Researcher: The target is an SRPBCC family protein from Actinomycetes: MNPDPYPGIHWPPGWGPDRCDSFVNHRRRTSASADTVFARLAAVEEWPKWQRAVDRTEVAEDLAVGSRFVVVSPPHTFDGIVGEFVPPSRFGWAAVGDQLSFYQSWLLLDEPGGGALVIFEEASRGLAALLHATGRAELTRGWLDTLPPEP

The starting minibinder is: SRREEIEEAIDEIEEFFDDEEFDDEFPDELFDAAEELEDEFPEELSEEDKNIFYSGVAGLFFDLLDEAEAR

In silico complex, binder last:
């Protein structure tokens, strides 16, 4: 059972949990700070090293809102675009591929006792989103699986 | 308001691409147009407003590509 969408996550106009073919959310507490998790997300060239679904990326510049990059995640190749970039708390990016497009939004909240709460949400459209929703949920968990555990 | 100006800029981009053929260069063309229009604002956008603008561009990007693929 997926939790309800988190109200603090931002979505592009016309996109979101109510206007997609598949919606996935994951929440995880980690001993890492929001700064540490954000730095990991911003290092798009390193994604293949820790998200097994990503074979490679092509990125030319340091990331900022509006930055463009390519993500190869078989069977898809995505044109990626940063839609939100608010260090250390918010990272959002759009991915467009054949038969699958999504917006993936992260909210990173430092905890008073140390570490952070990581909120991950992804809203997808396209035939692959409709046919492979369960596989997408499992694959997207990989974005969080290698985070350090709770303190 | 600045939000209305941003919405109007997004609409202007959309209208520019209504008549365009979508090809391999379309993603670059869309974001190039967005950057040019960002530079035309009378005052530099705050970081918050840049995030709103580019989130809108990302939403438009999806909508235009979905429409093209449906044809």
């Amino acid at each position: 059972m997926n939790p309800d969408p988190y109200p603090g996550i931002h979505w592009p106009p016309g996109w979101g949990p109510d206007r997609c073919d598949s919606f996935v959310n994951h929440r995880r507490r980690t001993s890492a700070s929001a700064d540490t998790v954000f730095a990991r997300l911003a290092a798009v060239e390193e994604w293949p090293k820790w998200q097994r679904a990503v074979d490679r990326t092509e990125v030319a510049e340091d990331l900022a809102v509006g930055s463009r990059f390519v993500v190869v995640s078989p069977p898809h190749t995505f044109d990626g675009i940063v839609g939100e970039f608010v260090p250390p708390s918010r990272f959002g990016w759009a991915a467009v591929g054949d038969q699958l497009s999504f917006y993936q939004s992260w909210l990173l909240l430092d905890e008073p006792g140390g570490g952070a709460l990581v909120i991950f949400e992804e809203a997808s459209r396209g035939l692959a989103a409709l046919l492979h929703a369960t596989g997408r949920a499992e694959l997207t968990r990989g974005w969080l699986d290698t985070l350090p555990p709770e303190p | 308001s600045r939000r209305e100006e941003i919405e109007e800029a997004i609409d202007e981009i959309e209208e520019f691409f209504d008549d365009e053929e979508f090809d391999d260069e379309f993603p670059d063309e869309l974001f190039d147009a967005a950057e040019e229009l960002e530079d035309e604002f009378p005052e530099e956008l705050s970081e918050e407003d840049k995030n709103i603008f580019y989130s809108g561009v990302a939403g438009l990007f999806f909508d235009l590509l979905d429409e093209a693929e449906a044809r």

Modeller: Every structure and outcome here reflects a prediction of the interface, not a laboratory measurement.

Researcher: What does the binder mutation p.Ile13Leu do?

Modeller: The ranking stays about level. Neither side chain at this helix 1 position makes steady contact with the target, so the starting sequence remains the working design.

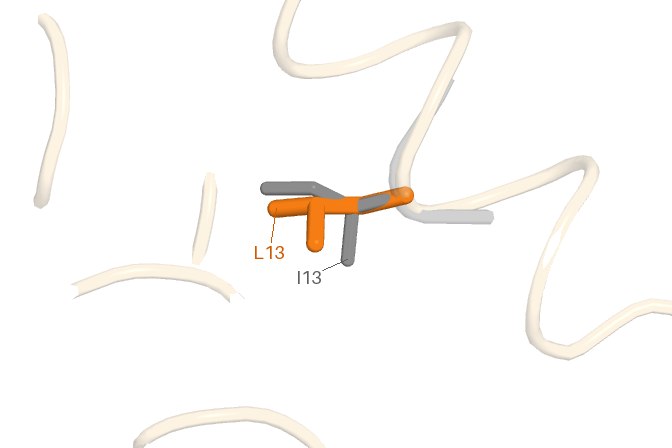
Close-up of p.Ile13Leu, with no target residue near enough to draw; close-ups show old side chains in gray, new ones in orange and target residues in blue. Each close-up shows one of several predicted models, with close polar atoms joined by dashes; the text counts only contacts that most of the models share.

Researcher: How about p.Phe62Tyr with p.Glu69Asn, in helix 3?

Modeller: The pair underperforms in silico and is dropped. Phe62 lies against the target's Trp15, Ala94, Ser101, Phe102 and Tyr103, while Glu69 has no steady partner. The variant cannot be placed confidently. An added hydroxyl may suit that largely nonpolar patch poorly, but the two effects are not separated.

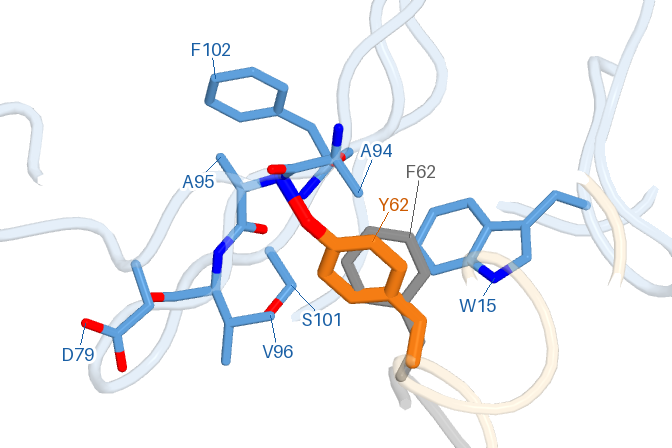
Position 62 with p.Phe62Tyr, near target Trp15, Ala94, Ser101 and Phe102.

Researcher: And p.Phe16Ile?

Modeller: Predicted affinity is essentially unchanged. This helix 1 position has no lasting target contact with either residue, and Phe16 stays.

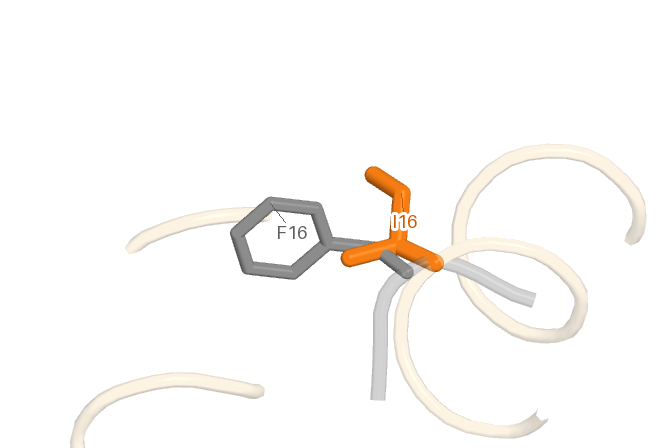
Close-up of p.Phe16Ile, with no target residue near enough to draw.

Researcher: What comes of p.Ala58Val?

Modeller: The modelled interface improves greatly, and this becomes the working design. Ala58, in helix 3, only grazes the target's Ala94, whereas valine rests against target Pro12 and Tyr103. Its two extra methyl groups probably fill a nonpolar gap that alanine leaves open.

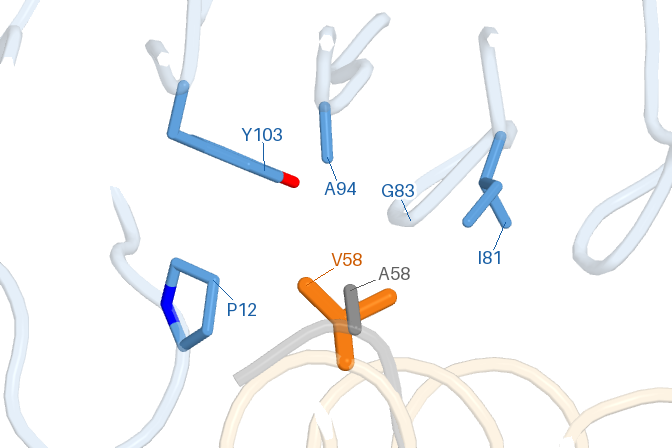
Position 58 with p.Ala58Val, among target Pro12, Ile81, Ala94 and Tyr103.

Researcher: Then p.Ser55Val, one helical turn away?

Modeller: It ranks far lower, so Ser55 stays. Serine brushes the target's Trp11, Pro12, Pro13 and Gly83, and valine presses on Pro12 and Gly83. The helix may sit too close to the target here to accommodate a branched side chain.

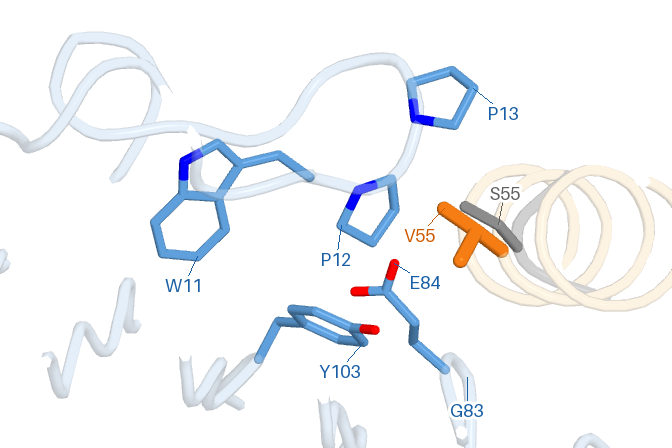
Position 55 with p.Ser55Val, beside target Trp11, Pro12, Pro13 and Gly83.

Researcher: What about p.Lys50Leu, p.Leu65Met and p.Asp66Glu together?

Modeller: They make no appreciable difference to the ranking and are not kept. In helix 3, Leu50 and Met65 turn glancing contacts with target Val65 and Val96, respectively, into firmer ones. Glu66 preserves aspartate's salt bridge to target Arg125, and the binder's Phe62 gains target Ser101 and Tyr103. The extra packing brings no net predicted benefit.

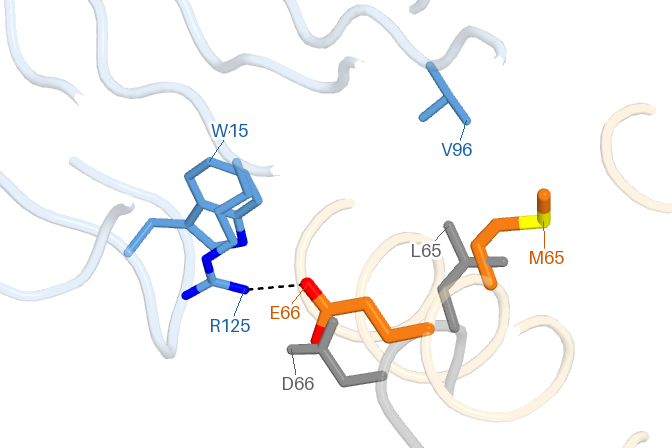
Close-up of p.Asp66Glu and p.Leu65Met, with target Trp15, Val96 and Arg125.

Researcher: How do p.Phe31Ile, p.Val58Leu and p.Phe61His fare?

Modeller: The trio is predicted to impair binding and is set aside. Ile31, in helix 2, still meets target Arg68 and Ile81, and His61 still meets target Val96. Leu58 adds target Ile81 and Ala94 to valine's partners, but the binder's Phe62 loses Val96. Leucine might nudge the helix, or the phenyl rings might be missed; this round cannot say which.

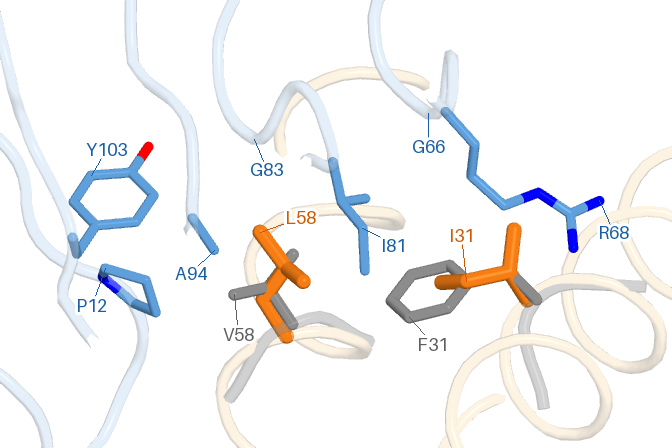
Close-up of p.Val58Leu and p.Phe31Ile, with target Pro12, Arg68, Ile81, Ala94 and Tyr103.

Researcher: And p.Glu5Leu with p.Glu15Asp?

Modeller: The variant performs about the same in silico. Both positions are in helix 1, without steady target contacts before or after, and neither mutation is kept.

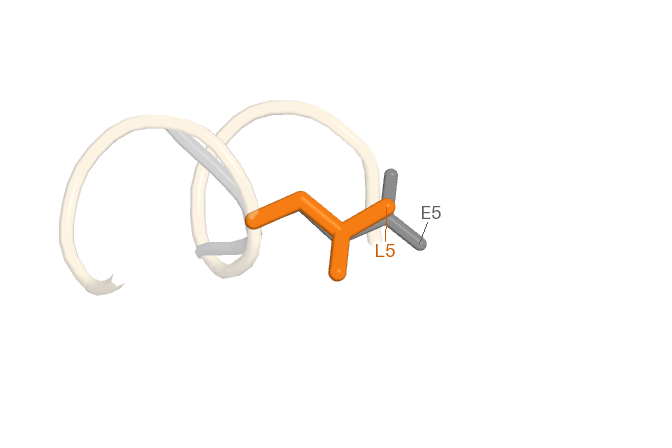
Close-up of p.Glu5Leu, with no target residue near enough to draw.

Researcher: What happens with p.Asn51Lys and p.Phe62Ser?

Modeller: Predicted affinity decreases sharply, so both are discarded. Asn51, in helix 3, touches target Val65 and hydrogen-bonds to the backbone of target Phe85, while Phe62 covers target Trp15, Ala94 and Val96. No reliable binding arrangement emerges for the variant. Lysine lacks the short amide and serine cannot replace a ring, so two anchors may go at once.

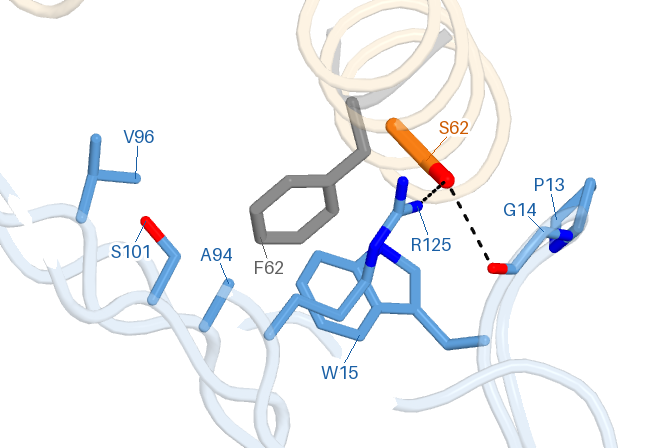
Position 62 with p.Phe62Ser, near target Trp15, Ala94, Val96 and Ser101.

Researcher: Take p.Phe31Arg, p.Glu35Asn and p.Asn51Gly.

Modeller: The modelled interface deteriorates severely, and the working design stands. The binder gives up a ring against target Arg68 and Ile81, the salt bridge from helix 2's Glu35 to Arg68, and the amide bonded to target Phe85. Its placement becomes uncertain. Arg31 could also repel Arg68, though no single mutation can be blamed.

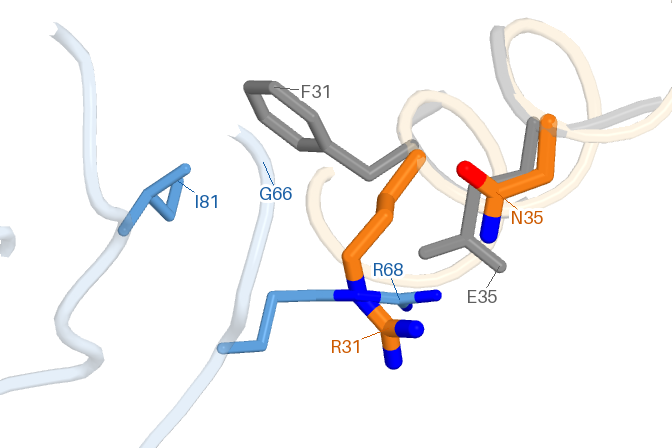
Close-up of p.Phe31Arg and p.Glu35Asn, with the variant laid onto the earlier design's pose beside target Gly66, Arg68 and Ile81.

Researcher: What of p.Asn51His with p.Gly59Ala?

Modeller: This pair ranks much lower and is not kept. His51 bonds to the target's backbone at Gly83 instead of Phe85, and touches target Glu84. In the same helix, Ala59 leans on target Pro13, which glycine only skims. The binder's Val58 trades target Pro12 and Tyr103 for Ala94, and its Asp66 loses the bridge to target Arg125. Either larger side chain could be displacing helix 3.

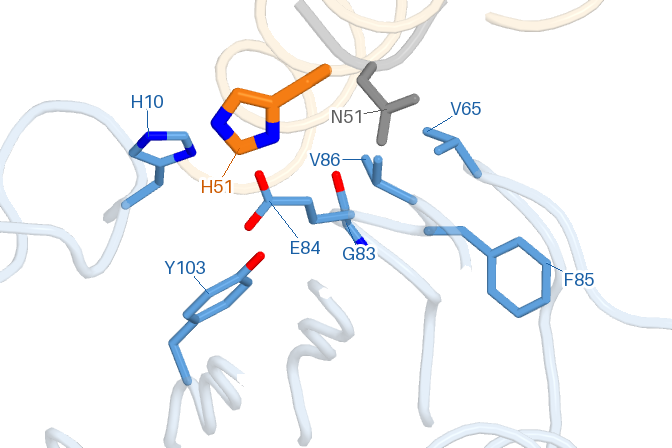
Position 51 with p.Asn51His, near target Val65, Gly83, Glu84 and Phe85.

Researcher: Now p.Ile13Leu and p.Phe16Ile, combined with p.Glu67Arg?

Modeller: Together they outperform the working design in silico and are all carried forward. None touches the target steadily, including position 67 in helix 3, so contacts do not explain the gain. The first two were neutral individually, but Arg67 is never seen alone, and the effect may need the combination.

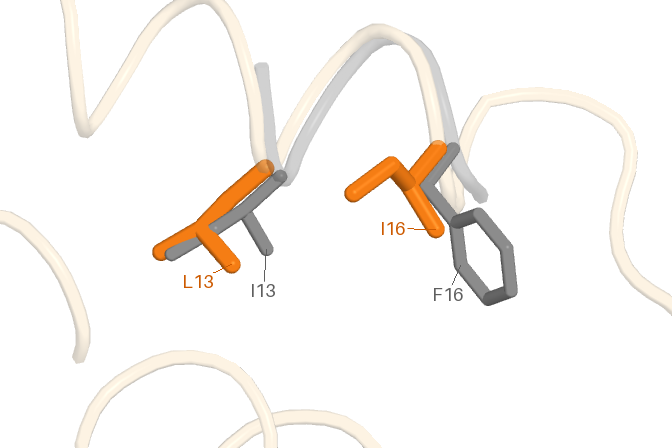
Close-up of p.Ile13Leu and p.Phe16Ile, with no target residue near enough to draw.

Researcher: How do p.Asn51Gln and p.Tyr54Trp compare?

Modeller: Predicted affinity decreases, and both are dropped. Gln51 keeps target Val65 and the Phe85 backbone bond, but exchanges Glu84 for Val86. Trp54, in helix 3, adds target Ile81 to tyrosine's partners, Val65 and Gly66. Meanwhile the binder's Phe61 loses Ile81, and its Asp28 loses a backbone hydrogen bond with target Arg68. The added bulk may unsettle the fit.

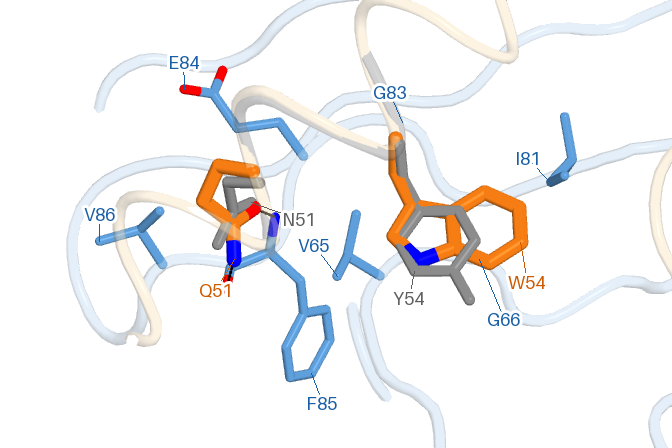
Close-up of p.Asn51Gln and p.Tyr54Trp, with target Val65, Gly66, Ile81, Phe85 and Val86.

Researcher: And p.Tyr54Gln with p.Phe62Ser?

Modeller: They underperform heavily in silico and are discarded. Polar side chains replace the rings lying on target Val65 and Gly66 and on target Trp15, Ala94 and Val96, and the prediction finds no dependable pose. Losing so much nonpolar surface is a likely cause.

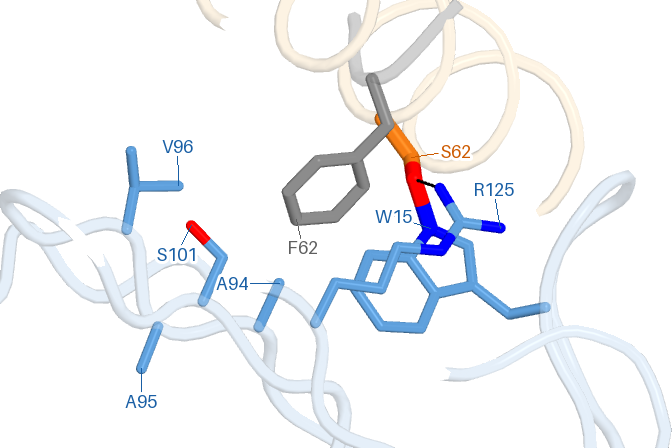
Position 62 with p.Phe62Ser, beside target Trp15, Ala94, Val96 and Arg125.

Researcher: What follows from p.Asp28Ser, p.Phe31Arg and p.Phe62Tyr?

Modeller: The set is predicted to impair binding greatly, so it is left behind. In helix 2, Ser28 hydrogen-bonds to target Arg68 but cannot supply aspartate's salt bridge, and the binder's Glu35 loses its bridge too. Arg31 leaves target Ile81 and bonds to the target's Gly66 backbone. Tyr62 loses target Val96 and bonds to the target's Phe102 backbone. The new hydrogen bonds apparently fail to offset the lost charge pairing and packing.

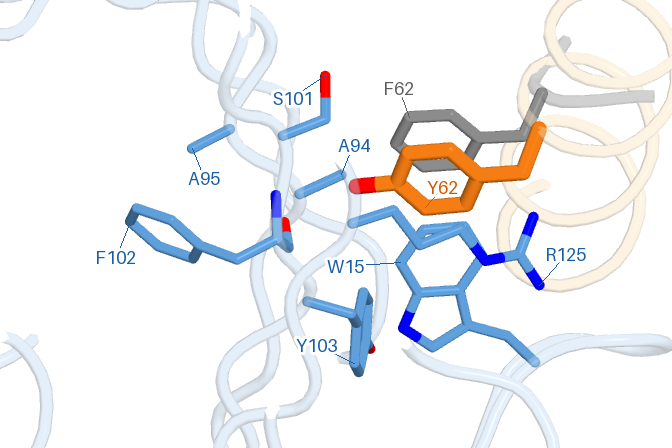
Position 62 with p.Phe62Tyr, among target Trp15, Ala94, Phe102 and Tyr103.

Researcher: What about p.Leu30Phe with p.Glu35Trp?

Modeller: Predicted affinity increases, and both join the working design. Position 30, in helix 2, has no steady target contact either way. Trp35 gives up glutamate's salt bridge to lie against target Arg68 and hydrogen-bond to the target's Gly66 backbone. An indole suits both jobs, with a broad face and an NH donor, though Phe30 may contribute too. The binder's Val58 gains target Ile81 as Phe61 loses it, and its Asp32 no longer pairs with Arg68.

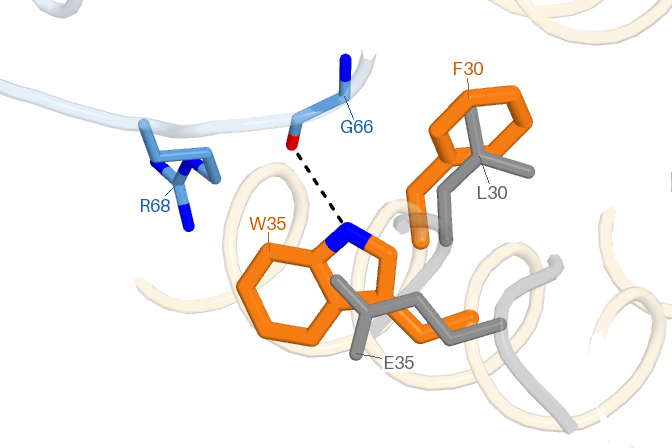
Close-up of p.Glu35Trp and p.Leu30Phe, with target Gly66 and Arg68.

Researcher: And p.Phe61His alone?

Modeller: The ranking hardly moves, and Phe61 stays. Histidine only brushes target Val96, which phenylalanine rests on, while the binder's Leu65 picks up that contact, perhaps compensating. This hints that positions 31 or 58 mattered more in the earlier trio with His61, although the background differs.

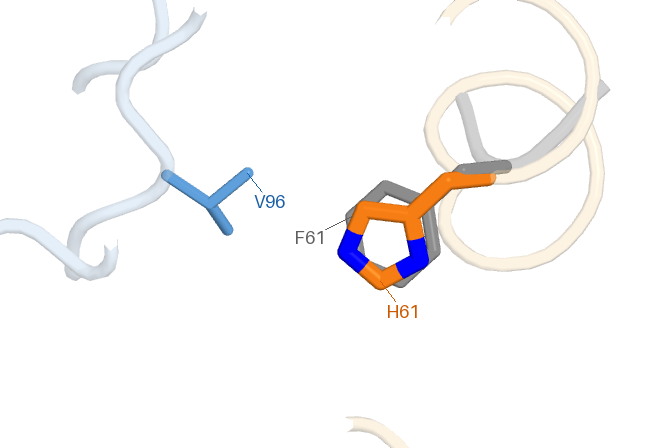
Position 61 with p.Phe61His, next to target Val96.

Researcher: Which design is best overall?

Modeller: The one carrying p.Ile13Leu, p.Phe16Ile, p.Leu30Phe, p.Glu35Trp, p.Ala58Val and p.Glu67Arg. It ranks far above the start, with a confidently predicted interface: SRREEIEEAIDELEEIFDDEEFDDEFPDEFFDAAWELEDEFPEELSEEDKNIFYSGVVGLFFDLLDRAEAR

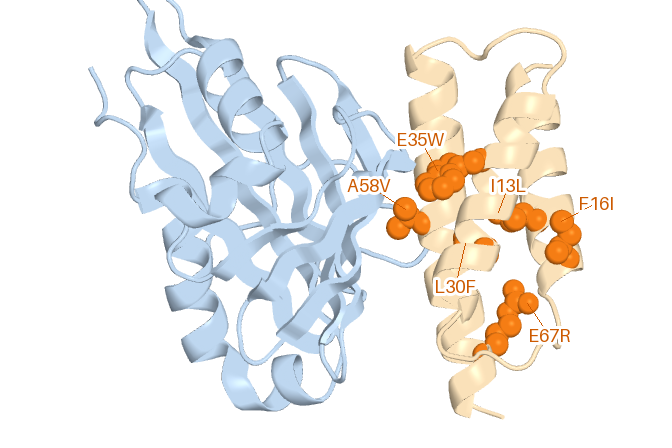
The whole final complex, with the target in pale blue, the binder in pale orange and side chains that differ from the start as orange spheres.

Researcher: So what does this target want from a binder?

Modeller: The predictions favor closely fitted, mostly nonpolar packing from helix 3. The clearest case is binder Val58, against target Pro12, Ile81 and Tyr103. Around it, they favor Phe62 over target Trp15, Ala94 and Val96, Tyr54 on target Val65 and Gly66, and Asn51's short amide at the target's Phe85 backbone. Position 66 pairs with target Arg125 using either acid, and position 61 tolerates histidine.

On helix 2, they favor surrounding target Arg68 with an acid at 28 and aromatic rings at 31 and 35, with Trp35 also bonding to the target's Gly66 backbone.

They disfavor valine at 55, and combinations that replace Asn51, enlarge Gly59 or put more polar side chains at 31, 54 or 62. Those positions change only alongside others, so their individual importance is less certain. More contacts do not by themselves improve predicted binding.